Engineer: The target is the phosphohistidine phosphatase SixA from an Acidobacteriota bacterium: MNLYILRHGIAVPPGTPGIKDEDRPLTKDGKRKMKAIAEGMLAIKLQLGRILSSPYVRARETAEIVGQVFGLKIELGKPLIPSGNPHQLISHLVKVHEDNVLLVGHEPHLSEFVSVLICGNPEAQIELKKGALCKVSSNHLIYGRCATLEWLLAPAQLRTLR

The starting design is a 66-residue minibinder: SRYRVVDEVEVSEDGSAFRVRVLLDNGMEITVRVKFSEEAAQDPEIQQNIINLAINSAEQILRAQQ

Predicted starting complex, target first:
């Protein structure tokens, strides 16, 4: 199974008047950059079978932009919200049959999730910028050391590939 | 070689993170930074794993540009 892990794009700032945190949308520039990132993801020839996203607006909009470029519908999953935990996310993913899955979520949960799969604990912290993408591969998902972190691409690098 | 490792391992001033830099022949630079405990940051096997991650990331970009 290949997990492609994407941090949501650039959103309006926290504390913006009149906007709840879960409702913060991507900025205009964030949407433009995320489209370029998705085109870069297509340029590296990812073969996505499924897209799972946090229901938070900034993550959902990110996933929708990728889904449009890849011709895939997205699915919403609570385990990917900012307060999600790796146990719940793993329990959800063991039910997924597709070999190539995109996960769209938030820091620090995404880096904690990767750390659990690579090291068996959440203490390793890869740097995932907004719009960064990494690939994790595993033969059998468990809460523990079960996976390899194959590569990590910054948003600027993905935008140059399109 | 189409890429060159510029810094194989650079431990942060507080000893809490590794940084690896890879320079591609097109002038693009890839930086991978991972935060660890100070003891883990000194482990040669962990250092090599982070170097390999940076190299694999560079190779992914180079394949896409062909």
């Amino acid at each position: 199974m290949n997990l492609y892990i994407l941090r949501h794009g650039i959103a309006v700032p926290p504390g913006t008047p009149g906007i709840k945190d879960e409702d913060r949308p991507l900025t205009k520039d964030g949407k433009r950059k995320m489209k370029a990132i998705a085109e870069g993801m297509l340029a590296i020839k990812l073969q996505l079978g499924r897209i799972l996203s946090s229901p938070y607006v900034r993550a959902r909009e990110t996933a929708e932009i990728v889904g449009q470029v890849f011709g895939l519908k997205i699915e919403l999953g609570k385990p990917l919200i900012p307060s999600g935990n790796p146990h719940q996310l793993i329990s959800h993913l063991v039910k997924v049959h597709e070999d190539n899955v995109l996960l769209v979520g938030h820091e620090p949960h995404l880096s904690e999730f990767v750390s659990v799969l690579i090291c068996g604990n959440p203490e390793a912290q890869i740097e995932l910028k907004k719009g960064a993408l990494c690939k994790v591969s595993s033969n059998h998902l468990i809460y523990g050391r079960c996976a390899t972190l194959e590569w990590l691409l910054a948003p600027a690098q993905l935008r140059t590939l399109r | 070689s189409r890429y060159r490792v510029v810094d194989e391992v650079e431990v942060s001033e507080d000893g809490s993170a590794f940084r690896v830099r890879v320079l591609l022949d097109n002038g693009m630079e890839i930086t991978v930074r991972v935060k660890f405990s100070e003891e883990a940051a000194q482990d040669p096997e962990i250092q090599q794993n982070i170097i390999n991650l940076a190299i694999n990331s560079a190779e992914q970009i180079l394949r896409a540009q062909q």

How does it sit?

Analyst: Its third strand pairs with the target's backbone at Q125 and E127. Its second helix lies along the target's L149 to L153 strand, reaching I44 and L161. All structures and binding effects here come from computation, not measurement.

Engineer: Does Q60L reduce the binder's affinity for the target?

Analyst: No, predicted affinity increases. In the second helix, glutamine rests against the target's W151 and hydrogen-bonds to it. Leucine gives up that bond but touches both W151 and I44, which may suit these hydrophobic neighbours. This mutant becomes the template.

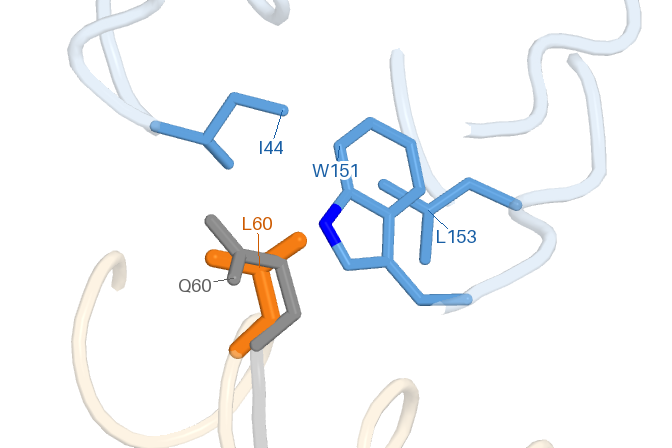
Q60L (old side chain gray, new orange) with the target's I44, W151 and L153 (blue). The close-ups each come from a single predicted structure, whose polar contacts are dashed; the text follows the consensus of the predictions, so the two can differ.

Engineer: Is the binder improved by V34R/A64G/Q65Y?

Analyst: It appears not; predicted binding worsens sharply. The third strand's V34 meets the target's I126, while the second helix's A64 and Q65 meet L161, with A64 also touching I44. The mutant cannot be placed reliably. A buried charge or a helix loosened by glycine could be responsible, but no substitution is isolated.

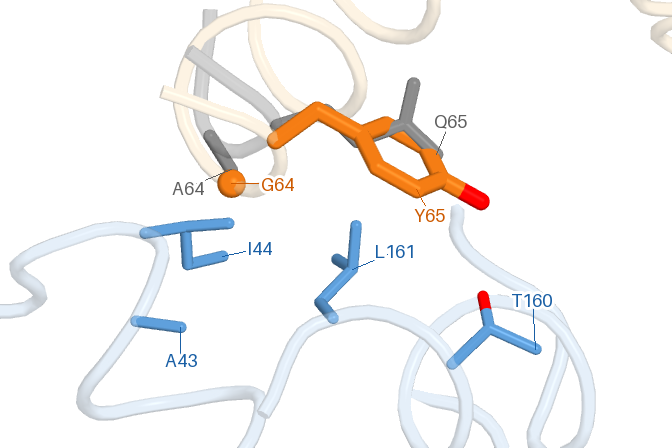
A64G/Q65Y with the target's A43, I44, T160 and L161.

Engineer: Does R33G give better affinity than the template has?

Analyst: No, poorer predicted affinity. R33 pairs its backbone with the target's E127, whereas glycine only grazes Q125 to E127. Its flexibility probably unsettles the third strand.

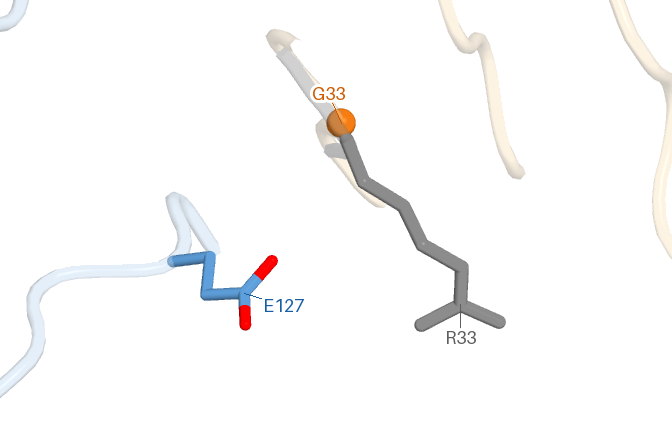
R33G with the target's E127.

Engineer: Is the A40L mutant worth pursuing for binding?

Analyst: Yes, it is predicted to bind better, and becomes the template. Alanine, in the first helix, has no stable contact with the target, and leucine just brushes N121. So light a touch hardly explains the gain.

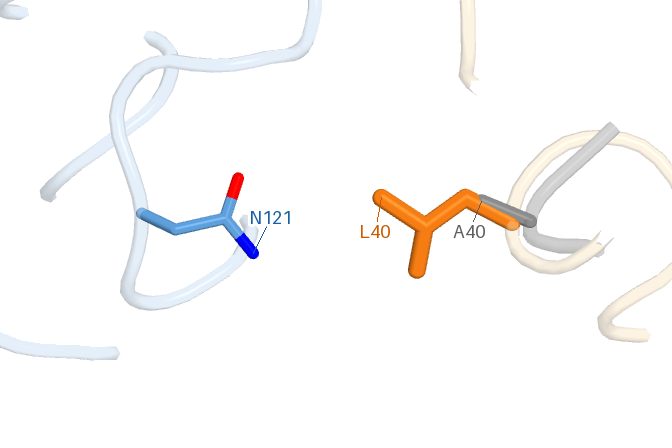
A40L with the target's N121.

Engineer: I need a binder at least as good as the template. Does L53A clear that bar?

Analyst: Yes, and it is predicted to surpass it by far. This second-helix leucine presses against the target's L149, W151 and L152; alanine keeps only L149. The binder's A64 loses the target's I44, but M28 gains Q157, and V34 and L40 gain A124. A smaller side chain likely lets the helix settle better against the target's strand. L53A joins the template.

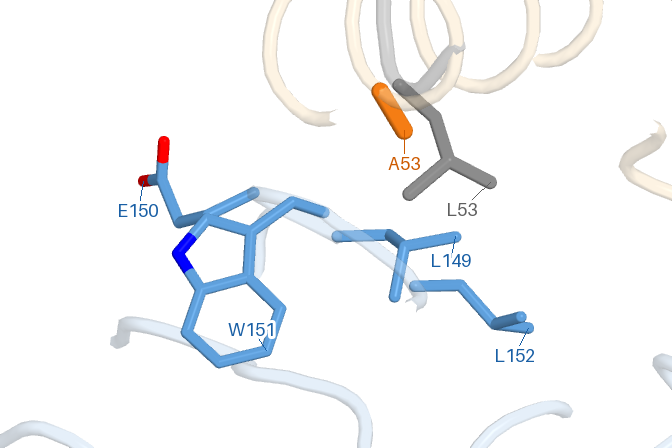
L53A with the target's L149, E150, W151 and L152.

Engineer: I'm worried A53K might wreck binding. Should I be?

Analyst: Yes, binding is predicted to worsen greatly. Alanine nestles against the target's L149, but lysine leaves the model without a dependable placement. A long, charged side chain presumably cannot fit this tight, hydrophobic spot.

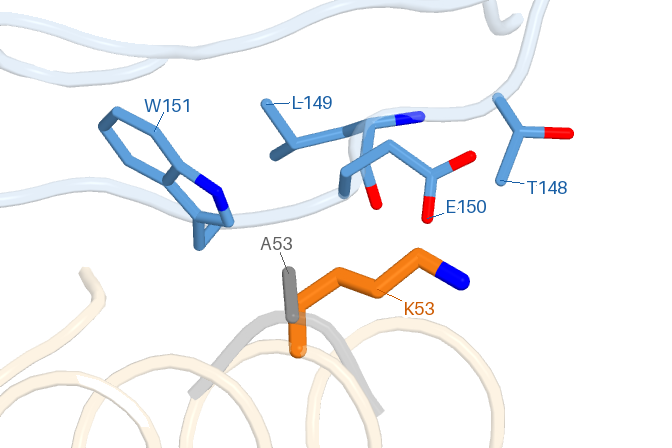
A53K with the target's T148, L149, E150 and W151.

Engineer: Does S12T reduce affinity?

Analyst: No, predicted affinity holds steady. Neither residue at this loop position makes lasting contact with the target, so the template stays.

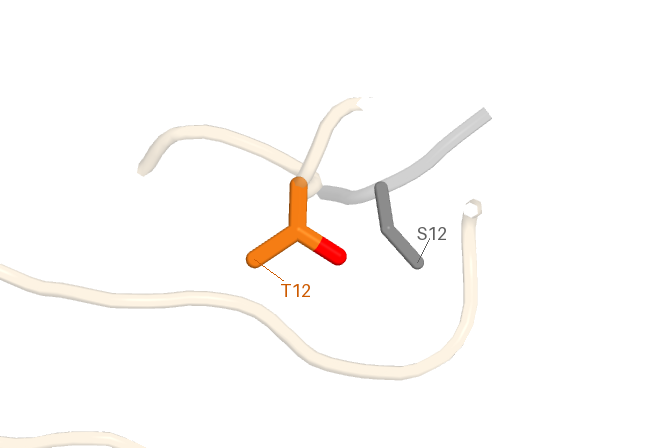
S12T, with no target residue close enough to be drawn.

Engineer: Is the binder improved by I30V?

Analyst: It appears not; predicted binding is about the same. In the third strand, isoleucine skims the target's Q157, and valine skims Q157 and L152. The binder's V34 loses the target's A124 at no evident cost.

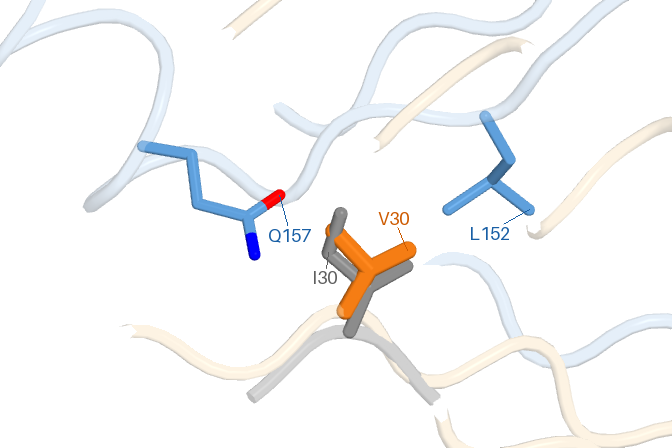
I30V with the target's L152 and Q157.

Engineer: Does L40D give better affinity than the template has?

Analyst: No, about equal predicted affinity. Leucine now lies against the target's C119 and A124; aspartate hydrogen-bonds to N121 instead. The binder's K35 gains the target's Q125 and F36 gains C119, while V34 loses A124 and R33 loses its backbone bond to E127. These exchanges may balance, and they suggest that losing this bond does not alone explain R33G.

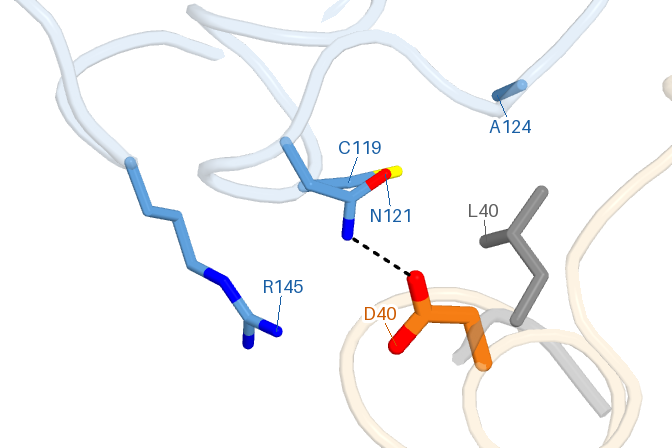
L40D with the target's C119, N121, A124 and R145.

Engineer: Is A53R worth pursuing for binding?

Analyst: No, it is predicted to bind far worse. Alanine's contact with the target's L149 gives way to an uncertain binding arrangement. As with lysine, bulk and charge are the likely obstacles.

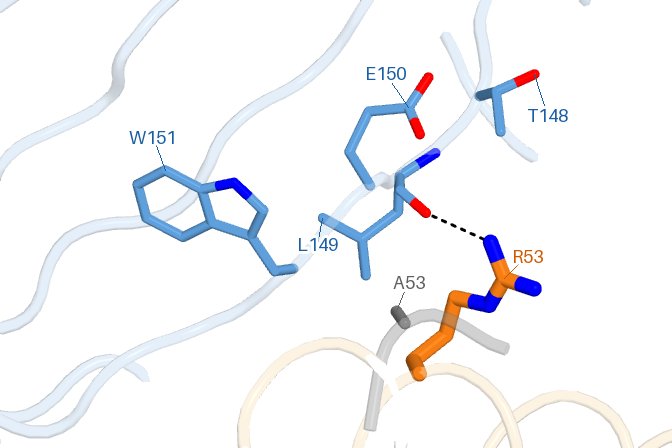
A53R with the target's T148, L149, E150 and W151.

Engineer: Does L60V bind at least as well as the template?

Analyst: Yes, it matches it in the predictions. Valine keeps leucine's contacts with the target's I44 and W151, and the binder's A64 gains L161. The shorter side chain seems sufficient, but the template keeps leucine.

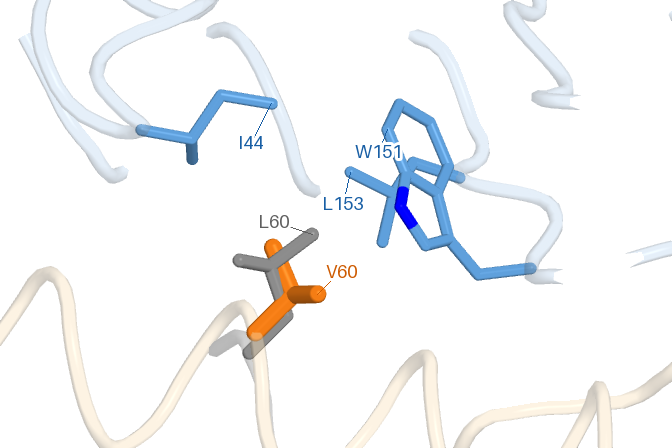
L60V with the target's I44, W151 and L153.

Engineer: Should I worry that A64I might wreck binding?

Analyst: No, it is expected to leave binding alone. Alanine only grazes the target's I44 and L161, whereas isoleucine sits firmly against both, and the binder's S37 gains E123. There seems to be room near this helix end, but no reward for filling it.

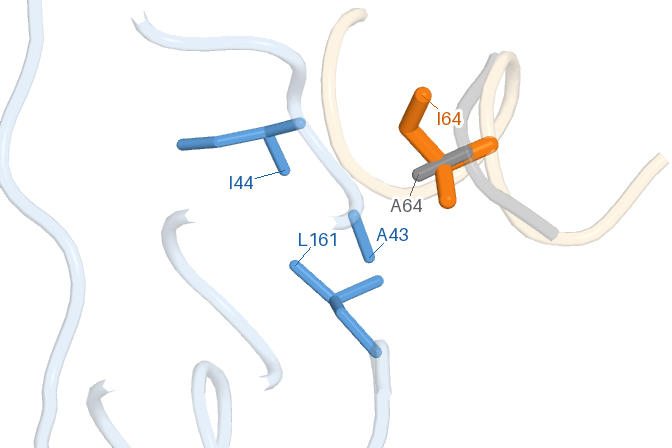
A64I with the target's A43, I44 and L161.

Engineer: Does I46Y/A53L/N56M reduce affinity?

Analyst: Yes, predicted affinity falls steeply. All three sit in the second helix. Tyrosine keeps I46's contact with the target's C119 but trades R145 for A124. Leucine adds W151 to L149, and methionine forfeits N56's hydrogen bond to the target's E150 backbone.

The binder's V32 and Q65 gain contacts, but L40 loses the target's C119, N49 loses T148, and D43 loses its salt bridge to R145. Restored bulk at 53 is a suspect, given L53A, though the other substitutions may contribute.

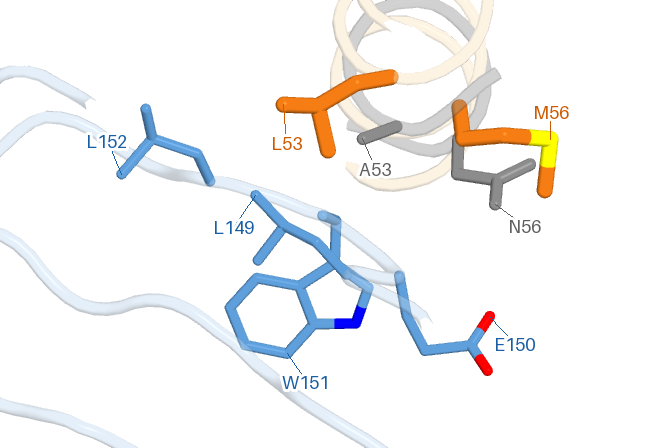
A53L/N56M with the target's L149, E150, W151 and L152.

Engineer: Is the binder improved by L60Q?

Analyst: It appears not; predicted binding hardly changes. Glutamine keeps the target's W151 but loses I44, while the binder's A64 gains L161 and V34 loses A124. Leucine's earlier advantage therefore seems to depend on the surrounding design. The template keeps L60.

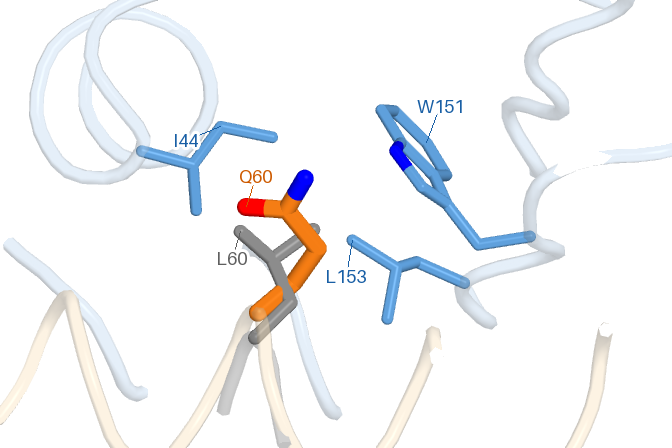
L60Q with the target's I44, W151 and L153.

Engineer: Does K35E give better affinity than the template has?

Analyst: No, about equal predicted affinity. Both residues bond backbone to backbone with the target's Q125, which probably explains why this strand position tolerates reversed charge. The binder's V34 and L40 lose the target's A124 without apparent penalty.

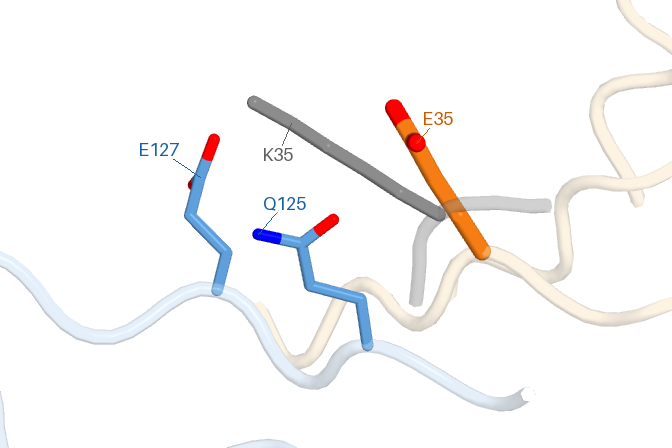
K35E with the target's Q125 and E127.

Engineer: Is F36M/S37T/E45D worth pursuing for binding?

Analyst: Yes, it is predicted to bind better, and becomes the template. In the third strand, methionine settles against the target's A124, which phenylalanine only brushes. In the following loop, threonine firms up serine's faint contact with E123. In the second helix, aspartate grazes R145 just as glutamate does.

The binder's V32 gains the target's L152, while M28 and E29 lose Q157 and V34 loses A124. A closer fit at the target's loop may help, but no single substitution can be credited.

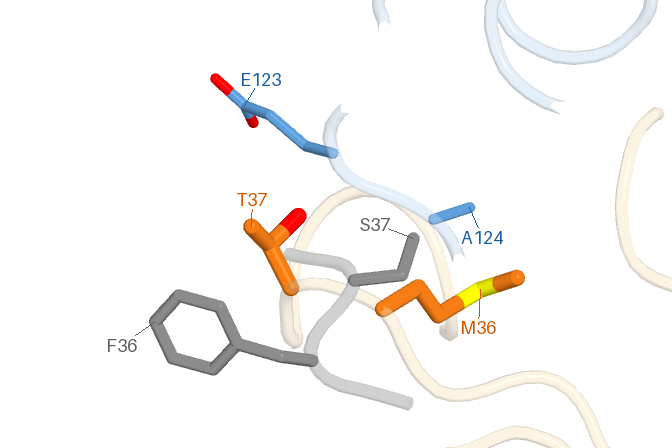
F36M/S37T with the target's E123 and A124.

Engineer: Which design comes out best overall?

Analyst: That mutant, which carries F36M/S37T/A40L/E45D/L53A/Q60L. It is predicted to bind far better than the starting design, with a confidently modelled interface.

Its sequence is: SRYRVVDEVEVSEDGSAFRVRVLLDNGMEITVRVKMTEELAQDPDIQQNIINAAINSAELILRAQQ

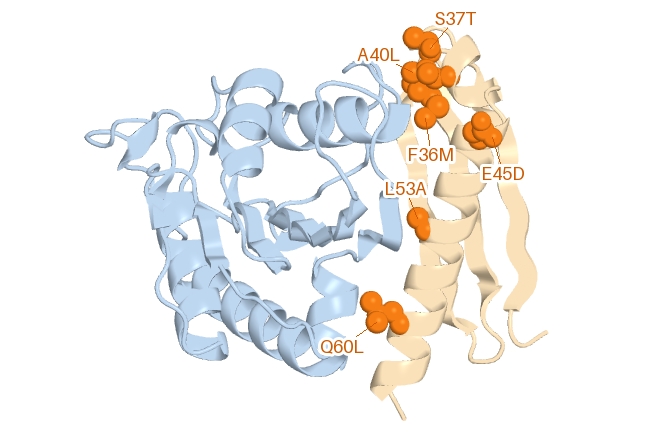
The final complex, with the target pale blue, the binder pale orange and the side chains that differ from the start as orange spheres.

Engineer: What does this target want from a binder?

Analyst: The predictions favor a helix lying close against the target's L149 to L153 strand, above all with a small side chain, alanine, at binder position 53. Polar N49, N56 and S57 bond to that strand's backbone. Hydrophobic I46 meets the target's C119 and I61 meets L153 and L161, while acidic D43 pairs with R145, though none of these residues is tested alone.

Alongside, the predictions favor a strand that bonds to the target's Q125 backbone, with hydrophobic V32, V34 and M36 against L152, I126 and A124. Binder position 35 accepts either charge, 40 leucine or aspartate, 60 leucine, valine or glutamine, and 64 alanine or isoleucine. The predictions warn against glycine at 33, the combinations V34R/A64G/Q65Y and I46Y/A53L/N56M, and bulky or positively charged side chains at 53.